# A nanobody against an Enterobacterales nucleoside transporter

The target is a protein from Enterobacterales annotated as a nucleoside transporter, possibly just one domain of it. Its binding site lies mostly on β-strands, where small hydrophobic side chains sit among charged ones.

Target sequence: MKEGIYTVVFESSQQSVGEGVVVINNGRVHGGDMAFTIRGIMKRPVMELEVHYYNRDIPSVLGMEEDYWLEMSYREAGEGRYVFSGHVKGHPERMLKACAVFLTPLLK

Starting nanobody: QLQLVESGGGLVQAGGSMRLSCAASGTISVYEMGWHRQAPGKQRELVAKIIIRVTTYDDSVKGRFTISRDNTKNTVYLQMNSLKVEDTAVYYCAAASLIDDDITYWGQGTQVTVSS

The two are predicted to dock like this:
Amino acid sequence: MKEGIYTVVFESSQQSVGEGVVVINNGRVHGGDMAFTIRGIMKRPVMELEVHYYNRDIPSVLGMEEDYWLEMSYREAGEGRYVFSGHVKGHPERMLKACAVFLTPLLK
Amino acid sequence: QLQLVESGGGLVQAGGSMRLSCAASGTISVYEMGWHRQAPGKQRELVAKIIIRVTTYDDSVKGRFTISRDNTKNTVYLQMNSLKVEDTAVYYCAAASLIDDDITYWGQGTQVTVSS
Repeated sequence: MKEGIYTVVFESSQQSVGEGVVVINNGRVHGGDMAFTIRGIMKRPVMELEVHYYNRDIPSVLGMEEDYWLEMSYREAGEGRYVFSGHVKGHPERMLKACAVFLTPLLK
Repeated sequence: QLQLVESGGGLVQAGGSMRLSCAASGTISVYEMGWHRQAPGKQRELVAKIIIRVTTYDDSVKGRFTISRDNTKNTVYLQMNSLKVEDTAVYYCAAASLIDDDITYWGQGTQVTVSS
């Protein structure tokens, strides 16, 4: 996956949508939105993303009320575009799909 | 199912301006939104598209047309300036899912006629 800064749009199985920003650097994902931070290691076939729910004033798109992990797979869907699909670990009915689009290369 | 309804078309003199709107029946944030056009006897062609916030334009409209979106209103716009007779066509709004590759929705179209 190309290193850089990505904009992300996402939709849950509960039909809630959100947007965020992530950084891909040295095989790692870091980012978040106005409610959550996301951290993980890019790997196949499934990667795990740590989600920290820091702003309880904004409802979770997945209906979670605490920190959780996502089990996600991803594929390239065009130049600089990646589609992610997965679910909350331990709650396979709480599904998430996301699209990440490349914005800017990292410094250096 | 996402429904798209175009408005704002009509008759305009060459050199004039017109703004098209595309109202969606639901959330558009996970869609690539686009405007296509079809002139009589021609194939439908892409005019402009917006993926999240990244815009792409056909060379024939660059600098004259601007696509924008307002996700809070579920609406996409096409601002058309310096219109030419060659811009006469039916303009269609399209929504292609960013997360489900096989899903695309189309509006019914709005006629734009540019007179000399």

Numbering is sequential along each chain, not by an antibody scheme. Every structure and outcome here is computed, with nothing measured.

Initially, the binder's CDR1 loop meets target V9, E11 and V17, CDR2 covers target T7, V9 and V101, and CDR3 lies over target K97 to C99, also reaching R75 and R81. Each trial alters the working design, the best so far, and its replacements carry forward only if it scores above that design.

## The CDR2 and CDR3 contacts

Trial 1, I51L+I52V+D100A, underperforms in silico. Binder I51 and I52 originally rest on target V101, with I52 also covering T7 and V9, while binder D100 forms a salt bridge with target K97. Alanine cannot keep that bridge, but the variant has no reliable pose, and the altered packing could also be responsible.

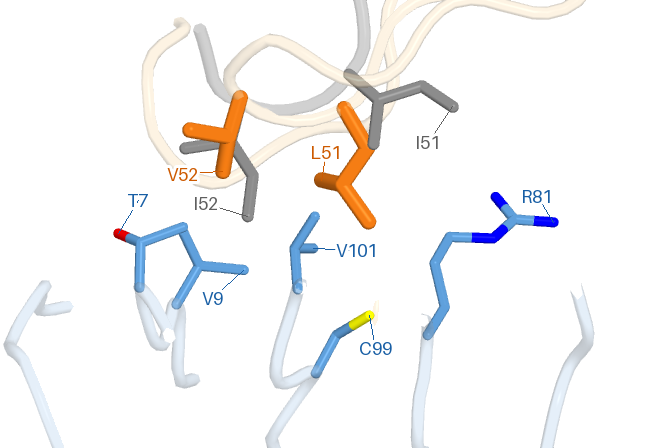
Binder I52V and I51L near target T7, V9 and V101, with old side chains gray, new ones orange and target residues blue. Throughout, dashed lines are the polar contacts of just the one model drawn; the text counts only contacts that most of the models share.

Trial 2 makes I51V+L98V and scores far below the working design. Both side chains shorten, which may draw position 51 away from target V101 and position 98 away from target R81 and C99. The new contacts are too uncertain to check this.

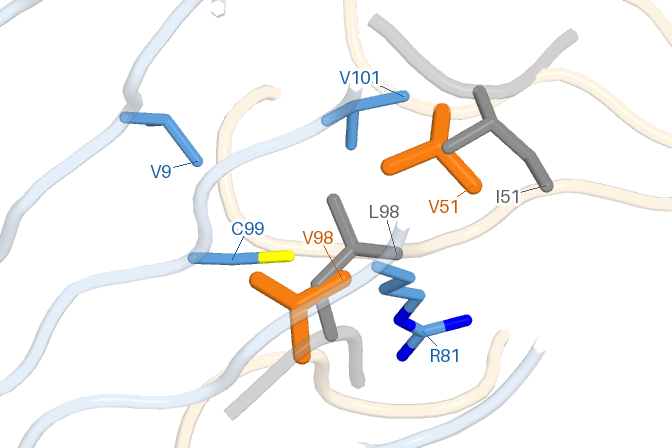
Binder L98V and I51V beside target R81, C99 and V101.

## CDR1 and the packing across the strands

In trial 3, T27V scores about level with the working design and is not kept. Threonine and valine are similar in shape and both lie against target V17, so the hydroxyl seems to matter little.

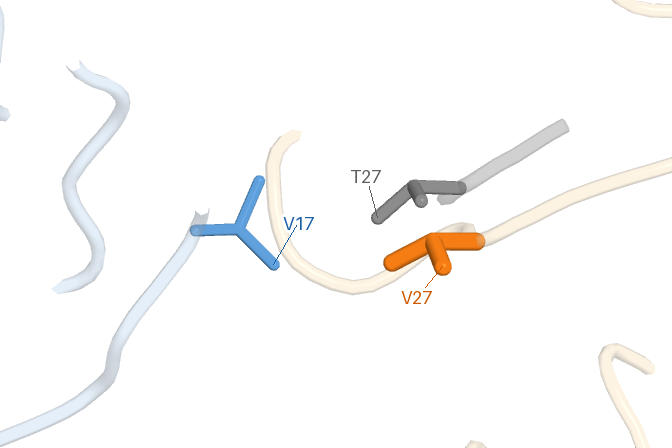
Binder T27V next to target V17.

With L98Q, trial 4 underperforms heavily in silico. No dependable pose emerges, but a polar amide is plausibly a poor substitute for leucine against target C99 and R81. Even arginine has a hydrocarbon stem that leucine can cover.

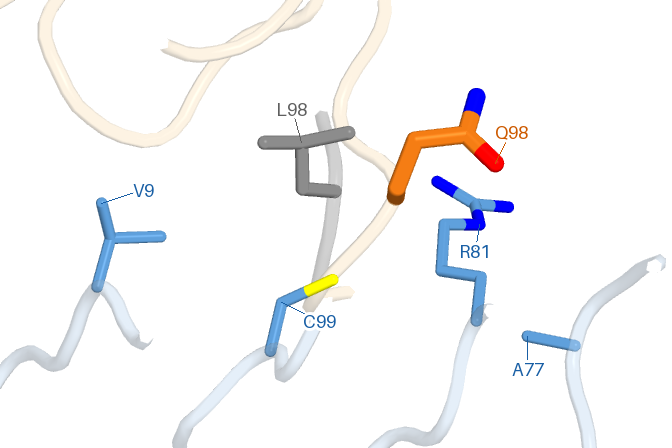
Binder L98Q, laid onto the earlier design's pose, near target R81 and C99.

Trial 5, I52Y, scores far below the working design. Isoleucine fits against target T7, V9 and V101, where a rigid phenol ring may be too bulky, although the variant's placement is uncertain.

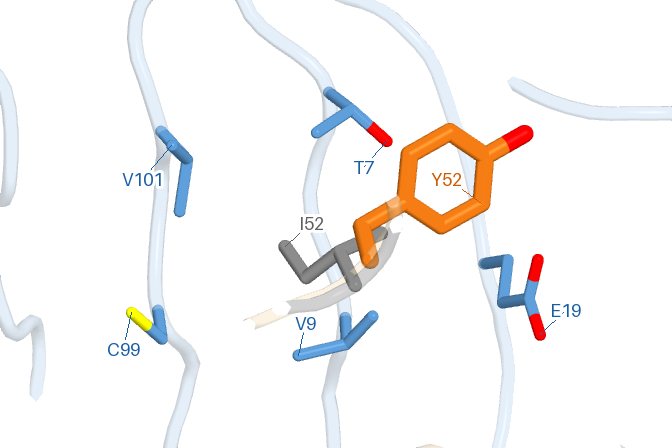
Binder I52Y among target T7, V9, E19 and V101.

Trial 6 tests L98V alone, and it underperforms in silico. Valine is still hydrophobic, so leucine's longer reach toward target R81 and C99 probably matters too. There is no trustworthy pose to confirm it.

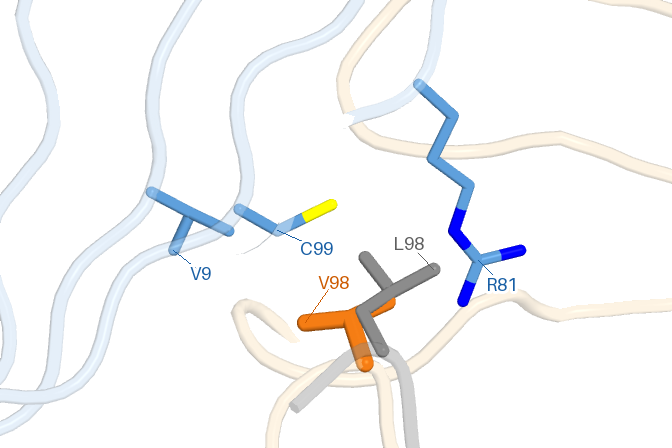
Binder L98V facing target V9, R81 and C99.

I51V alone, in trial 7, scores about the same as the working design, which keeps I51. Valine only grazes target V101, so that packing seems dispensable here. Its loss may cost more when binder L98 is also shortened, as in trial 2.

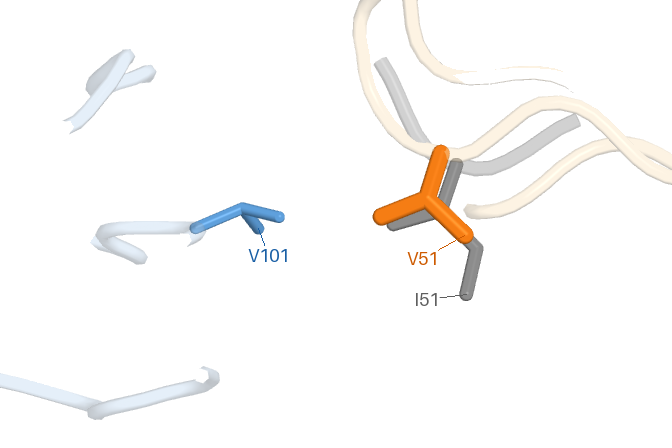
Binder I51V beside target V101.

Trial 8 combines T27M+V30K+I52F and scores below the working design. Larger side chains replace compact ones that touch target V17, V9, E11 and V101. Crowding is possible, but the pose is unresolved and no replacement can be singled out.

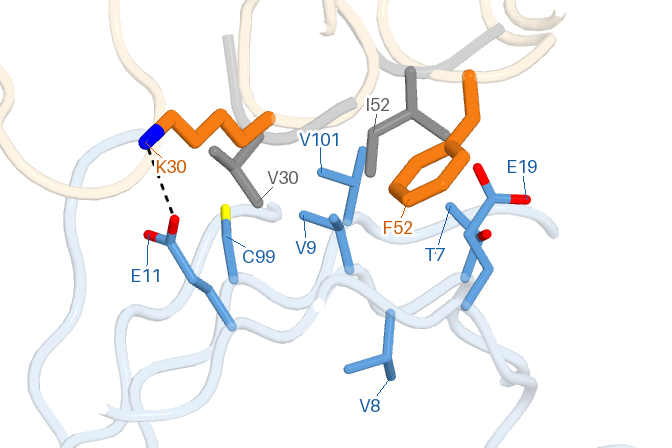
Binder I52F and V30K near target T7, V9, E11 and V101.

Trial 9, S29L, outperforms the working design in silico. Serine hardly reaches target V9, V17 and E19, whereas leucine settles onto V9, V17 and G18. It probably buries hydrophobic surface that serine leaves open, and glycine's lack of a side chain allows a close approach. S29L is carried forward.

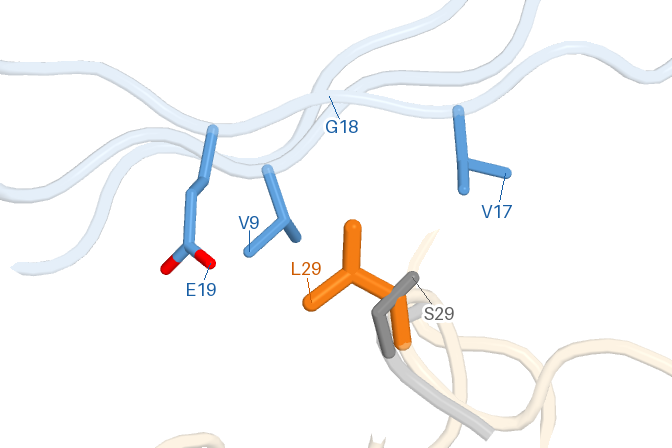
Binder S29L over target V9, V17, G18 and E19.

In trial 10, T27F+I52Q+L98V scores below the new working design. Phenylalanine only brushes target V17. Glutamine hydrogen-bonds to target T7 and E19 but leaves V101, while binder V98 still touches target C99. The added hydrogen bonds do not rescue a set that includes L98V, already unfavorable alone.

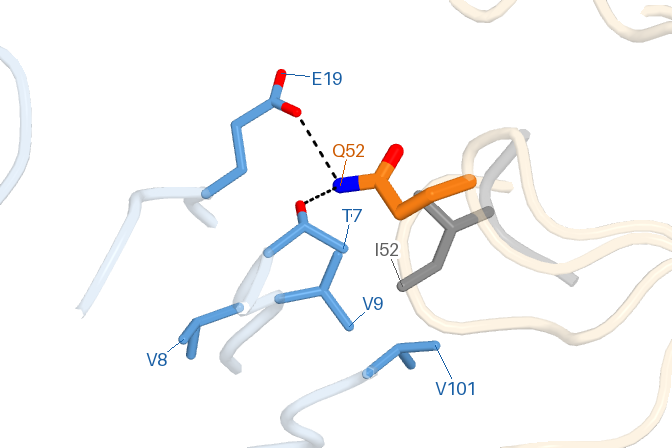
Binder I52Q with target T7, V9, E19 and V101.

Trial 11 makes L29I+V30R+I52M, which underperforms in silico. Binder I29 trades target G18 for E19, and binder M52 keeps its predecessor's partners while adding target V8. Binder R30 gains a salt bridge to target E11 but gives up V9 and F10. Lost packing may outweigh the new charge pair.

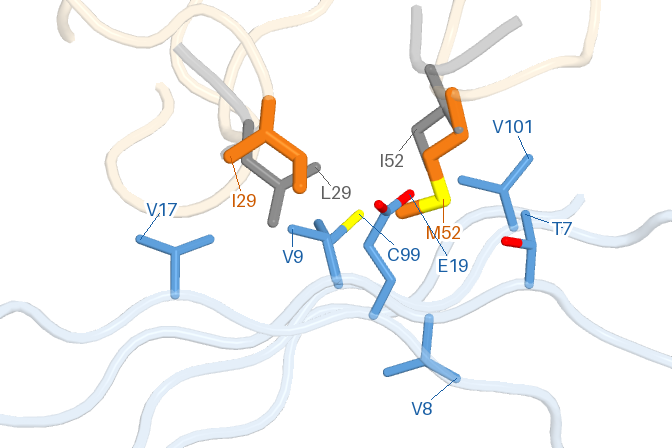
Binder I52M and L29I against target V8, V9, V17, E19 and V101.

## CDR3 and the surface around target E11 and K97

V30W+I52L+I99G puts trial 12 far below the working design. Glycine removes the side chain lying on target E11, K97 and A98, tryptophan adds bulk near target V9, and leucine changes the branching over target V101. Any of these could hurt, and no reliable pose separates them.

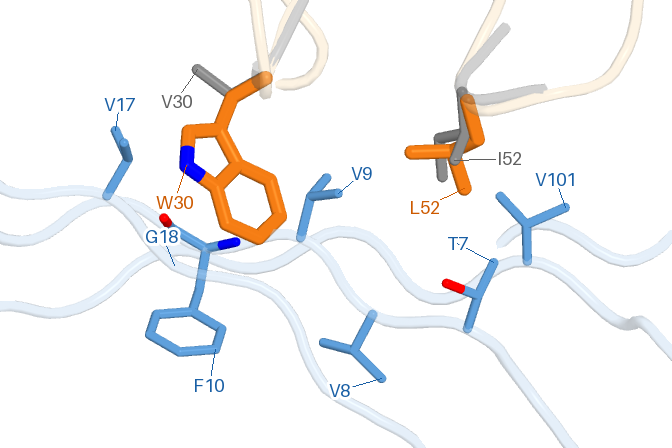
Binder V30W and I52L, laid onto the earlier design's pose, near target V9, F10 and V101.

Trial 13, T27W+I99Q+D101W, underperforms by a wide margin in silico. It removes the charge that pairs with target R75, makes the contact at target A98 polar and puts a large ring by target V17. The resulting arrangement is uncertain, so these remain candidate causes.

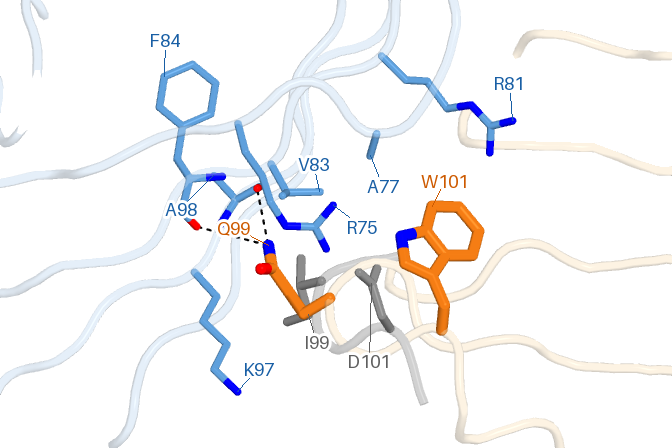
Binder I99Q and D101W near target R75, R81, K97 and A98.

In trial 14, S97R+I99M scores above the working design. Serine has no stable partner, whereas arginine forms a salt bridge with target E11. Methionine leaves E11, keeps target K97 and A98, and adds F10, V83 and C99, suggesting that its flexible chain reaches further into a hydrophobic patch. Both replacements are kept, and their contributions cannot be separated.

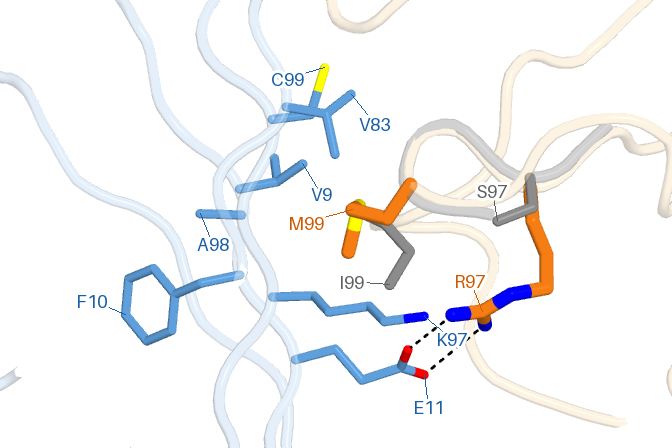
Binder I99M and S97R with target F10, E11, V83, K97, A98 and C99.

Trial 15 introduces M99E+D100Q and scores far below the working design. The pose is unreliable, but two costs are plausible. Glutamate brings a charge to methionine's largely hydrophobic site, and neutral glutamine cannot keep the salt bridge to target K97.

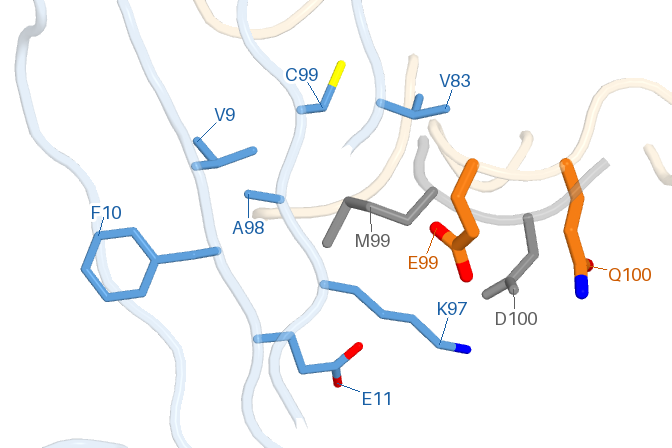
Binder M99E and D100Q near target V83, K97, A98 and C99.

## The three CDRs, from target E11 to E79

With E32R+R53I+R97N, trial 16 outperforms the working design in silico. Binder E32 sits near the similarly charged target E79, and arginine turns that likely repulsion into a salt bridge, though it approaches target R81. Binder R53, initially paired with target E19, has no steady partner by now, and isoleucine finds target L103. Binder N97 holds target E11 through a hydrogen bond.

Meanwhile, binder D101 switches from target R75 to R81, binder D100 loses target K97, and binder M99 leaves target F10. The charge reversal is an appealing explanation, but it is never tested alone. All three replacements carry forward.

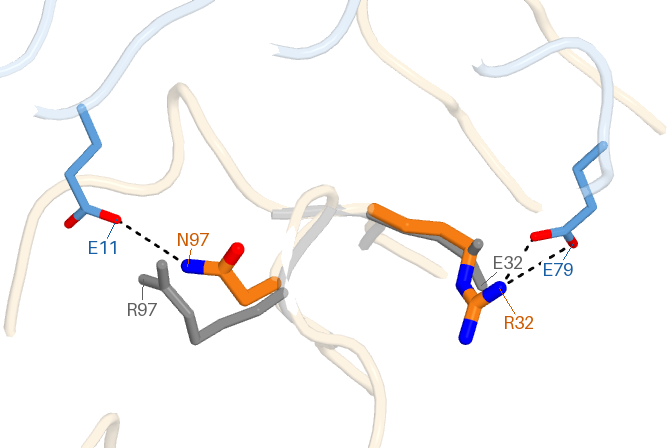
Binder E32R and R97N with target E79 and E11.

Trial 17, I52Y+I53Y+M99Q, scores far below the working design. Binder Y52 hydrogen-bonds to target E19 but abandons V9 and V101, and binder Y53 loses target L103. Glutamine bonds to the backbone of target F84 and A98 while giving up packing on V83 and C99. Polar groups must shed water to make such bonds, so they may repay little of the lost hydrophobic burial.

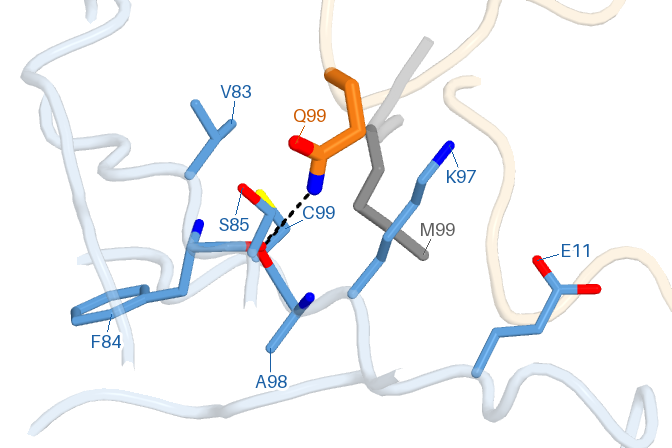
Binder M99Q among target V83, F84, K97, A98 and C99.

In trial 18, L29Y+I53N+L98H underperforms severely in silico. Tyrosine adds hydrogen bonds to target G18 and E19, and histidine retains leucine's contacts with target R81 and C99. However, asparagine loses target L103, and binder N97 no longer bonds to target E11. Burying more polar groups may be costly, though the contacts do not fully explain so large a drop.

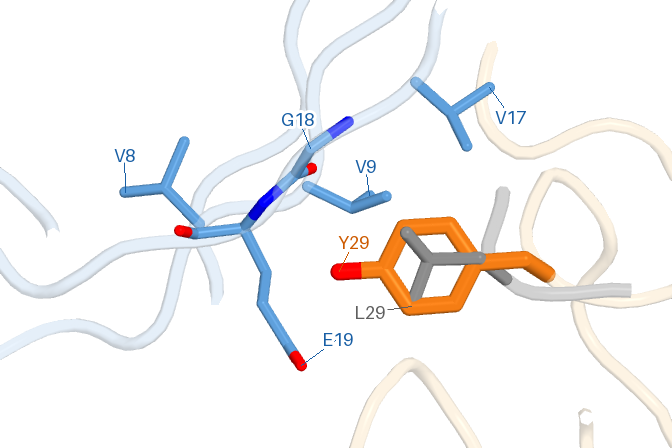
Binder L29Y over target V9, V17, G18 and E19.

Trial 19 makes N97D and scores below the working design. The hydrogen bond to target E11 disappears, aspartate only skims target R81, and CDR1 loses some packing. Because aspartate and asparagine are nearly the same size, repulsion from E11 is the likely cause.

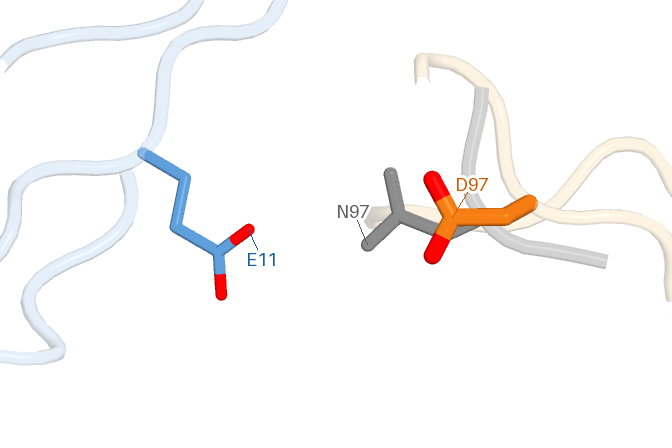
Binder N97D and target E11.

## The whole interface

The best design comes from trial 16. It carries S29L+E32R+R53I+S97N+I99M relative to the start and scores far above it, with a confidently predicted interface.

Final nanobody: QLQLVESGGGLVQAGGSMRLSCAASGTILVYRMGWHRQAPGKQRELVAKIIIIVTTYDDSVKGRFTISRDNTKNTVYLQMNSLKVEDTAVYYCAAANLMDDDITYWGQGTQVTVSS

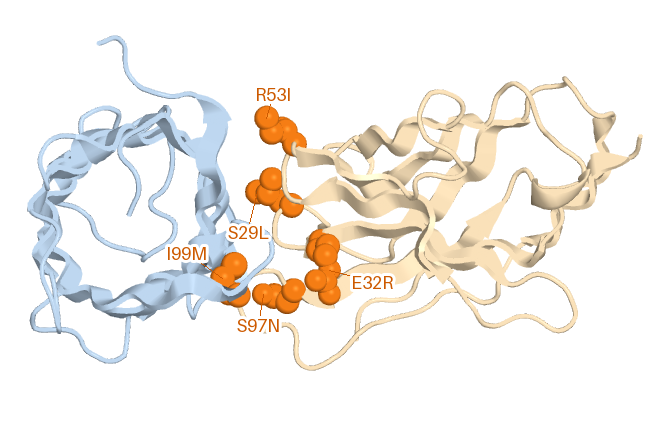
The final complex, with the target pale blue, the binder pale orange and side chains that differ from the start as orange spheres.

The predictions favor nonaromatic hydrophobic side chains across the strands. Binder L29 and V30 cover target V9 and V17, binder I52 meets target T7, V9 and V101, and binder L98 lies on target C99. Single replacements support the choices at 29, 52 and 98. Binder M99 against target V83 and A98, and binder I53 against target L103, are supported only in combinations.

Around this packing, the predictions favor complementary polar groups: a hydrogen-bond donor at binder 97 for target E11, positive binder R32 and K49 for target E79, and binder D101 for a target arginine. Binder positions 27 and 51 each tolerate valine.

The computed outcomes argue against a shorter or polar residue at binder 98, tyrosine at 52 and negative charge at 97. Less directly, they disfavor bulky residues at 30 and polar ones or glycine at 99. On this surface, variants that exchange hydrophobic packing for extra hydrogen bonds are predicted to bind less well.